# Fitting a nanobody to the strands of ComG

How does a binder cover hydrophobic side chains without stranding the charges beside them? This site on competence protein ComG, from Bacillaceae, poses that problem: its strands display leucine, isoleucine and valine among acidic, basic and amide groups that need partners when water leaves.

Target: MMSVLFSAFLLHQIENYRLEKLFYHESDQQLELEVMMKYTWDTIHEELKEEKHVLTADIVFPTGNALVTTRDLGPEVEIIIVCSTQKGREYKATILYDKENYKVRAWYETI

Starting nanobody (VHH): EVQLVESGGGVVQPGGSLRLSCVASRIISSIHFMAWYRQTPGNQRDWLATITLSGNRNYADSVKGRFTVSRDNAKNTVYLQMNSLRPEDTALYYCRDVIYDYWGQGTLVTVSS

Predicted complex (target, then binder):
């Protein structure tokens, strides 16, 4: 009785550890993608505030890449940022930026 | 409108090689961020390889060392060189424009003896 309960407790603890490790690994990649996105957007946003022309760019990170593309829509510019890890995980944002008011009008994300 | 057309699929024996091509229409210039996927019946599409604007290349572990992605900007074409093919590589192969989420119709690769 006591031996069986003790063994079941140990097996449960081992399984919880495995589940926590898997979750932490996936969260690390997500955190890397969020850091790349924030850095990339902060850089692009400062260039937009300075009224610089933002061109297609490929920003290399130790953790992956961020590709930036823009399309001029007249009063707005569309900015697409795709961050990826070296294992093929992606984080994509589409930003509509109001050039006259220096404001983000819309921000759409795709997993 | 962007159209992606894959070609180069076929039947090959194990250990053989094939070269797939993906031609993007001239209406857009965007082969800036392109990827290859494959799909077997009843499964989701599996990512295989990516090539970026700067030419950085990434591969899934299952194909690393056997598959090579490359690009010819003058022809607006992306390639997938597949070497040391195995029966488990049998699938429908797709290219994708990662920025705009355009997909081709796919090209079938069959590896069998």
């Amino acid at each position: 009785m006591m031996s069986v309960l003790f063994s079941a407790f140990l097996l449960h603890q081992i399984e919880n550890y495995r589940l926590e490790k898997l979750f932490y690994h996936e969260s690390d990649q997500q955190l890397e993608l969020e850091v790349m996105m924030k850095y990339t957007w902060d850089t692009i946003h400062e260039e937009l505030k300075e009224e610089k022309h933002v061109l297609t760019a490929d920003i290399v990170f130790p953790t992956g890449n961020a590709l930036v593309t823009t399309r001029d829509l007249g009063p707005e510019v569309e900015i697409i940022i795709v961050c990826s890890t070296q294992k093929g995980r992606e984080y994509k944002a589409t930003i509509l930026y109001d050039k006259e008011n220096y404001k983000v009008r819309a921000w759409y994300e795709t997993i | 409108e962007v159209q992606l057309v894959e070609s180069g699929g076929g039947v090959v024996q194990p250990g053989g090689s094939l070269r797939l091509s993906c031609v993007a229409s001239r209406i857009i210039s965007s082969i800036h961020f392109m990827a290859w996927y494959r799909q077997t019946p009843g499964n989701q599409r599996d990512w295989l390889a990516t090539i970026t604007l700067s030419g950085n290349r990434n591969y899934a572990d299952s194909v690393k060392g056997r598959f090579t992605v490359s690009r010819d900007n003058a022809k607006n074409t992306v390639y997938l060189q597949m070497n040391s093919l195995r029966p488990e590589d049998t699938a429908l192969y797709y290219c994708r424009d990662v920025i705009y989420d355009y997909w081709g119709q796919g090209t079938l690769v069959t590896v069998s003896s």

All structures and outcomes here are computed, with no experiment behind them. Numbering is sequential along each chain, and residues are the binder's unless marked as the target's. Each trial is compared with the parent, the best design so far.

## CDR3 and the target's strands

I99 touches target L67 and I80 and makes a backbone hydrogen bond to target K92; Y100 also touches target I80. What affinity change is expected from I99→V + Y100→F?

Prediction: A decrease. No reliable pose emerges, and the two effects cannot be separated.

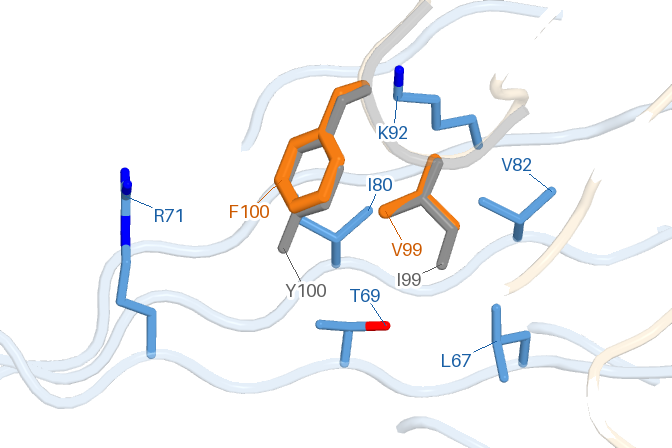
I99→V + Y100→F near target L67, I80 and K92, with old side chains gray, new ones orange and target residues blue. In every panel, a dashed line is a polar contact in that particular model; some don't hold up in repeat predictions, and the text doesn't count them.

S54 hydrogen-bonds to target D58, V98 grazes target V82, E90 and K92, and I99 sits as before. Does S54→G + V98→M + I99→V gain or lose affinity?

Prediction: It gains, becoming the parent. G54 and V99 keep their backbone hydrogen bonds, M98 rests against target E90, and F33 reaches target S84. Methionine's length may outweigh the contacts trimmed away.

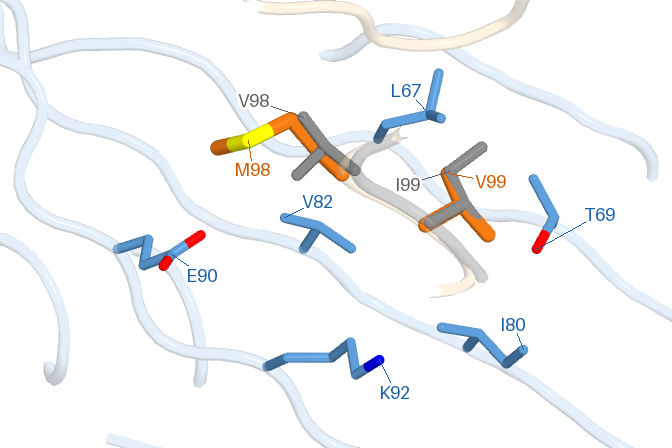
V98→M + I99→V near target I80, V82, E90 and K92.

## Around target L67

S29 has no lasting contact, L53 touches target L67, and N56 touches target N65. Is S29→Y + L53→I + N56→V an upgrade?

Prediction: No, a large downgrade, without a dependable pose. The old contacts do not explain its size.

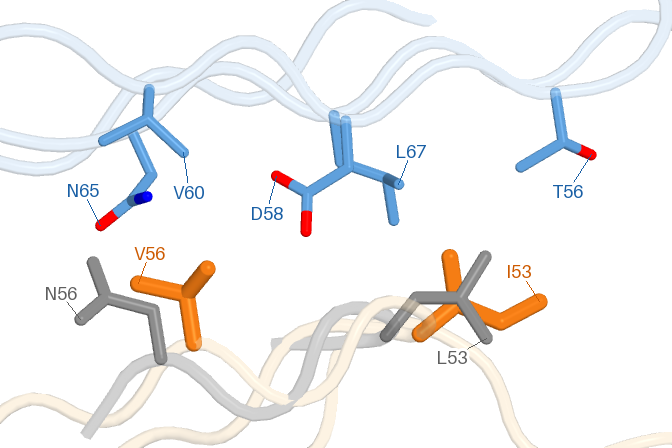
L53→I + N56→V near target D58, N65 and L67.

T52 hydrogen-bonds to target D58, L53 meets target L67, and R96 forms a salt bridge with target E90. How does T52→S + L53→F + R96→E compare with the parent?

Prediction: It falls far short. The pose is uncertain, but exchanging a salt bridge for facing negative charges plausibly contributes.

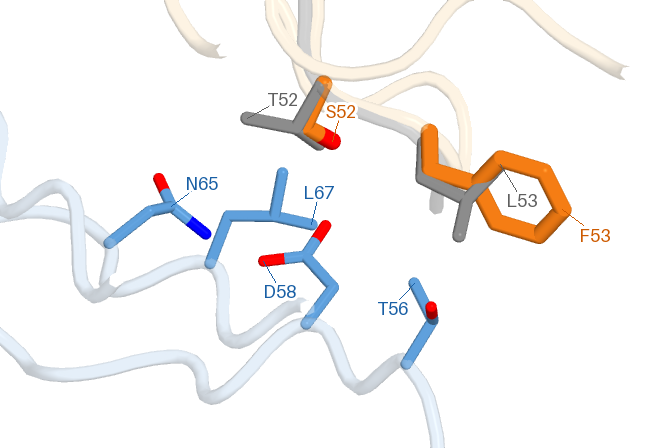
T52→S + L53→F, overlaid on the parent's pose, near target D58 and L67.

F33 lies against target L67, V82 and S84, while S30 and R57 lack steady partners. Does S30→I + F33→N + R57→K affect binding?

Prediction: It seems to: binding weakens sharply, with no settled pose. Small, polar asparagine probably covers this largely hydrophobic patch poorly.

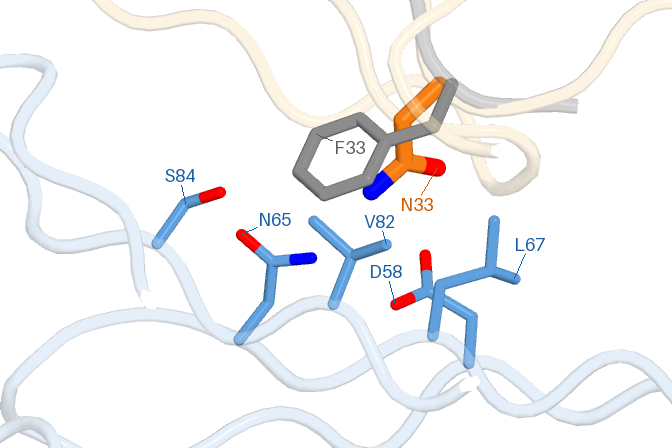
F33→N near target L67, V82 and S84.

H32 touches target T56, L67 and T69, and N56 touches target N65. Is H32→L + N56→V likely to strengthen binding?

Prediction: Yes, likely, and both carry forward. L32 keeps target L67 and T69, while V56 only brushes target N65. Leucine may suit its nonpolar neighbor better than histidine does.

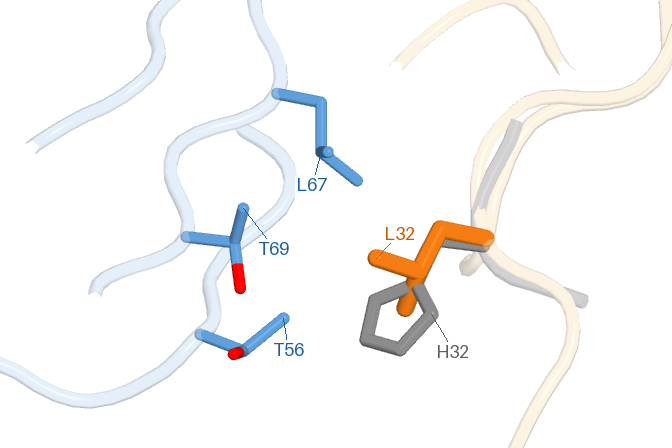
H32→L near target T56, L67 and T69.

## The hydrophobic patch and its charged edge

L32 rests on target L67 and T69, and R96 pairs with target E90. What change is expected from L32→G + R96→S?

Prediction: A decrease in affinity. The pose shifts and neither new residue holds a contact, suggesting that both lack the reach.

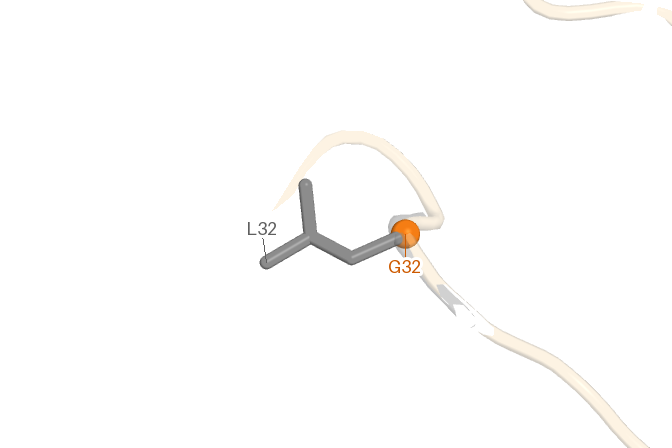
L32→G, with the parent overlaid on the new pose and no target residue close enough to draw.

Y59 skims target Q86, while R96 and M98 both engage target E90. Does Y59→W + R96→K + M98→T gain or lose affinity?

Prediction: It loses heavily and cannot be placed reliably. Lysine preserves the charge, so arginine's geometry may matter, though either other substitution could be responsible.

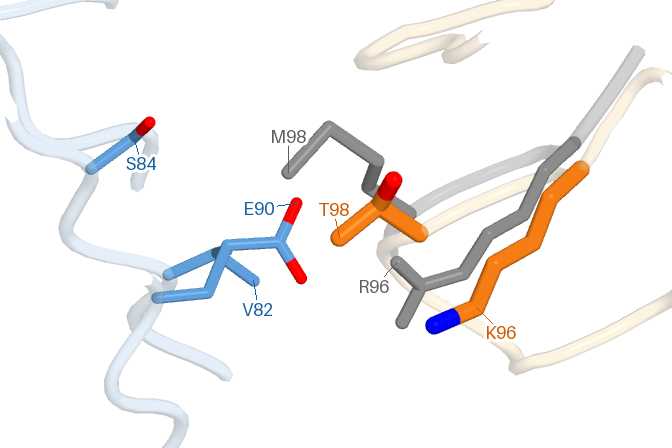
R96→K + M98→T near target V82, S84 and E90.

F33 now touches target D58, N65, L67 and V82, and V56 grazes target N65. D101 forms a salt bridge with target K92, near like-charged target E90. Is F33→N + V56→W + D101→Q an upgrade?

Prediction: No, a steep downgrade, with no clear pose. Removing both an aromatic ring and a salt bridge is a plausible cause.

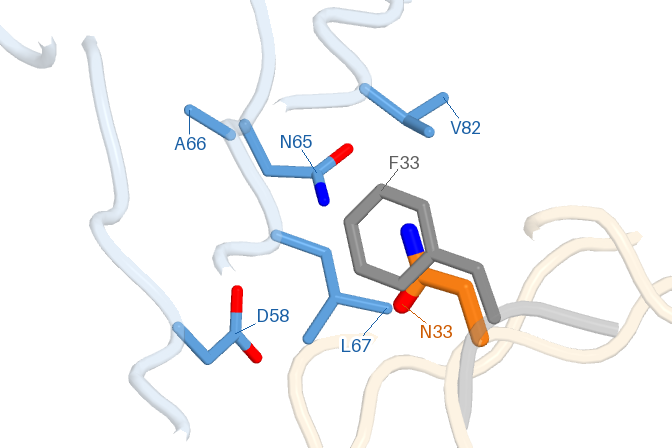
F33→N near target D58, N65, L67 and V82.

L32 meets target L67 and T69, while V99 and Y100 cover target I80. How does L32→A + V99→S + Y100→Q compare with the parent?

Prediction: It falls well short, and its placement is uncertain. Smaller or more polar side chains probably sacrifice hydrophobic burial.

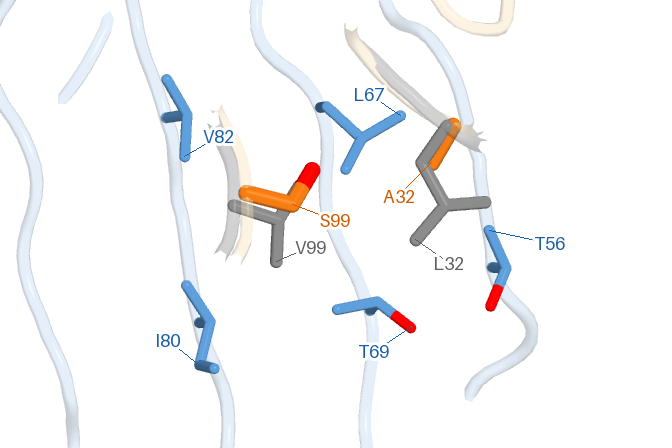
L32→A + V99→S, overlaid on the parent's pose, near target L67, T69 and I80.

## CDR2 and target D58

L53 touches target D58 and L67; I28 and R57 have no regular contact. Does I28→D + L53→I + R57→K affect binding?

Prediction: It seems to: binding improves greatly, giving a new parent. D28 and K57 find no steady partners, I53 merely skims target T56 and L67, and T52 shifts its packing from target N65 to target D58. These small changes leave the large gain unexplained.

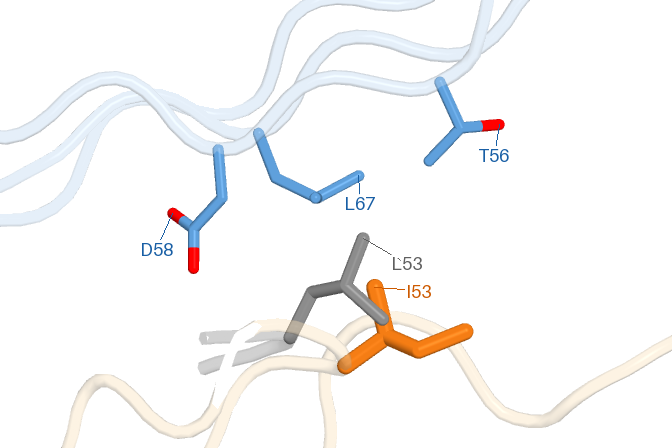
L53→I near target T56, D58 and L67.

G54 grazes target D58, N58 rests on target Q86, and D101 now only brushes target K92. Is G54→H + N58→I + D101→S likely to strengthen binding?

Prediction: No, it probably weakens it greatly. No firm pose results; histidine may crowd the loop, and isoleucine offers polar neighbors no side-chain hydrogen bond.

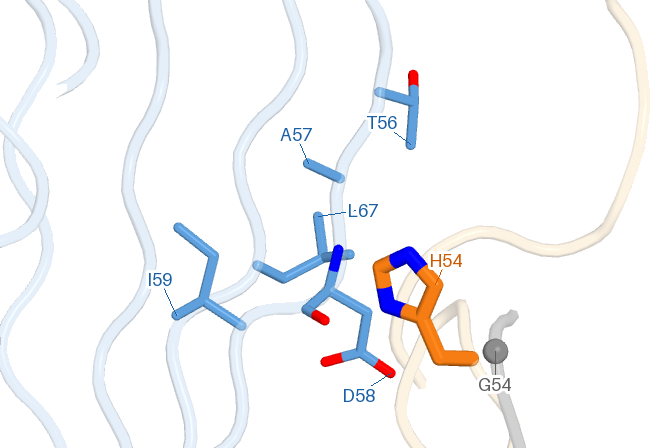
G54→H, overlaid on the parent's pose, near target T56, A57 and D58.

T52 hydrogen-bonds to target D58, N58 touches target Q86, and R96 pairs with target E90. What change is expected from T52→Y + N58→Q + R96→N?

Prediction: A large decrease in affinity, with the pose unresolved. Asparagine cannot form the salt bridge, and tyrosine may be too bulky for threonine's place.

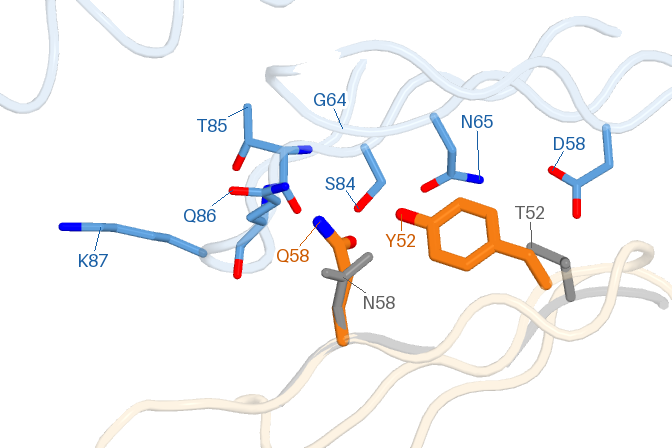
T52→Y + N58→Q, overlaid on the parent's pose, near target D58, N65 and Q86.

## CDR1 alongside CDR2

Neither I31 nor M34 steadily touches the target. Does I31→L + M34→V gain or lose affinity?

Prediction: It gains, and both are kept. Neither acquires a contact, but N58 now hydrogen-bonds to target N65 and M98 reaches target V82. The effect is presumably indirect, through loop positioning.

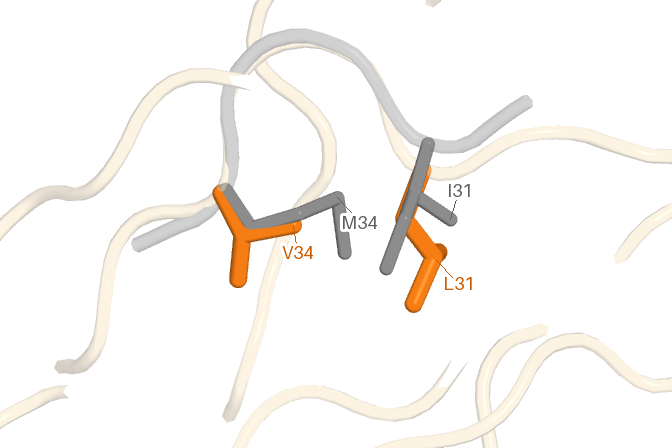
I31→L + M34→V, with no target residue close enough to draw.

T52 hydrogen-bonds to target D58, and N58 engages target N65 and Q86. Is T52→D + N58→Q an upgrade?

Prediction: No, a major downgrade, lacking a trustworthy pose. Aspartate likely repels target D58, and the longer glutamine may misplace its amide.

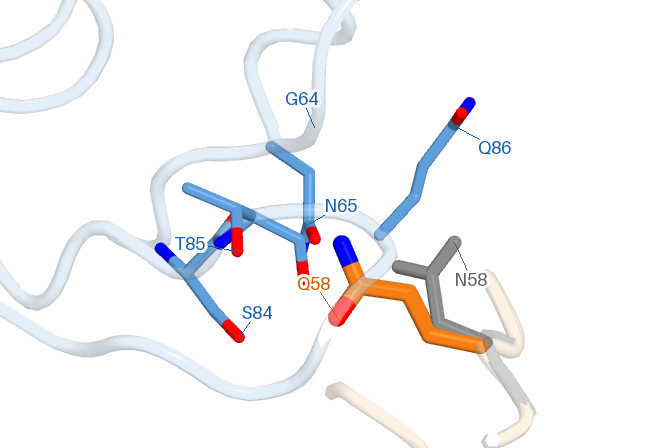
N58→Q, overlaid on the parent's pose, near target N65 and Q86.

G54 brushes target D58, Y59 skims target Q86, and R96 pairs with target E90. How does G54→I + Y59→F + R96→D compare with the parent?

Prediction: It falls far short, with no convincing pose. Charge reversal is again a suspect, as is bulk at position 54.

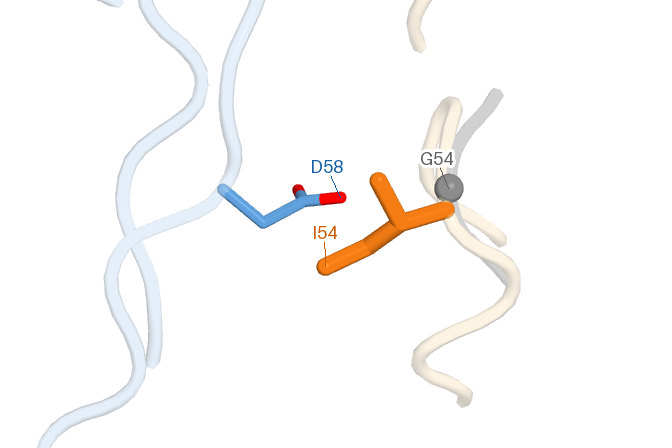
G54→I, overlaid on the parent's pose, near target D58.

S29 lacks a steady partner, while F33 covers target L67, V82 and S84. Does S29→Y + F33→L affect binding?

Prediction: It seems to: binding weakens. Y29 finds no partner, and L33 keeps only target L67 and V82. L32 gains target T56 and Y100 hydrogen-bonds to target E78, but V56 loses target D58 and N65, and N58 loses its hydrogen bond. The ring may help seat CDR2.

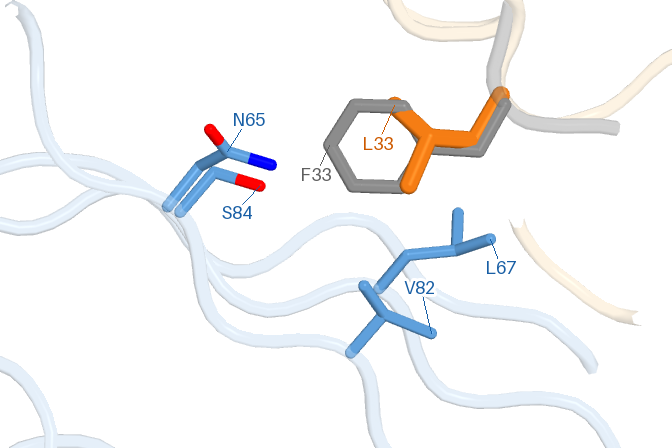
F33→L near target L67, V82 and S84.

## The whole interface

The best design is the parent established by I31→L + M34→V. It also carries I28→D + H32→L + L53→I + S54→G + N56→V + R57→K + V98→M + I99→V, and its confidently modelled interface is predicted to be far better than the starting one.

Final nanobody: EVQLVESGGGVVQPGGSLRLSCVASRIDSSLLFVAWYRQTPGNQRDWLATITIGGVKNYADSVKGRFTVSRDNAKNTVYLQMNSLRPEDTALYYCRDMVYDYWGQGTLVTVSS

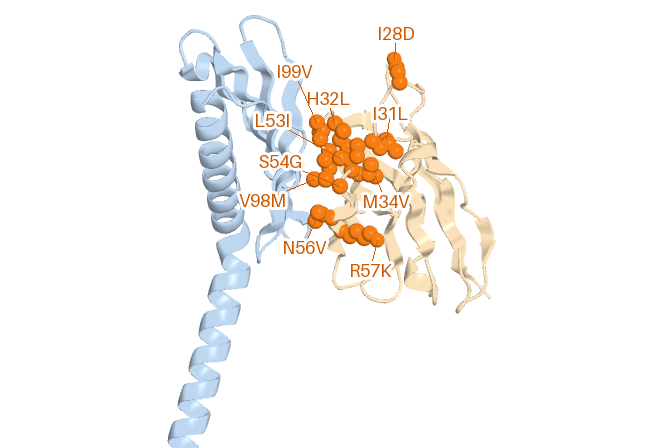
The final complex, with the target pale blue, the binder pale orange and side chains that differ from the start as orange spheres.

So what does ComG want? The predictions favor hydrophobic cover for its strands: L32 on target T69, aromatic F33 on target L67 and V82, M98 on target V82 and E90, and V99 and Y100 on target I80. V56 lies against target D58, V60 and N65, and framework W47 against target Q86, K87 and G88.

They also favor matched polar partners: T52's hydroxyl for target D58, N58's amide for target N65, R96 for target E90 and D101 for target K92. They disfavor acids at binder positions 52 and 96, bulk at 54, and shrinking the hydrophobic contacts to small or polar residues. Because the substitutions come in groups, each preference remains an inference.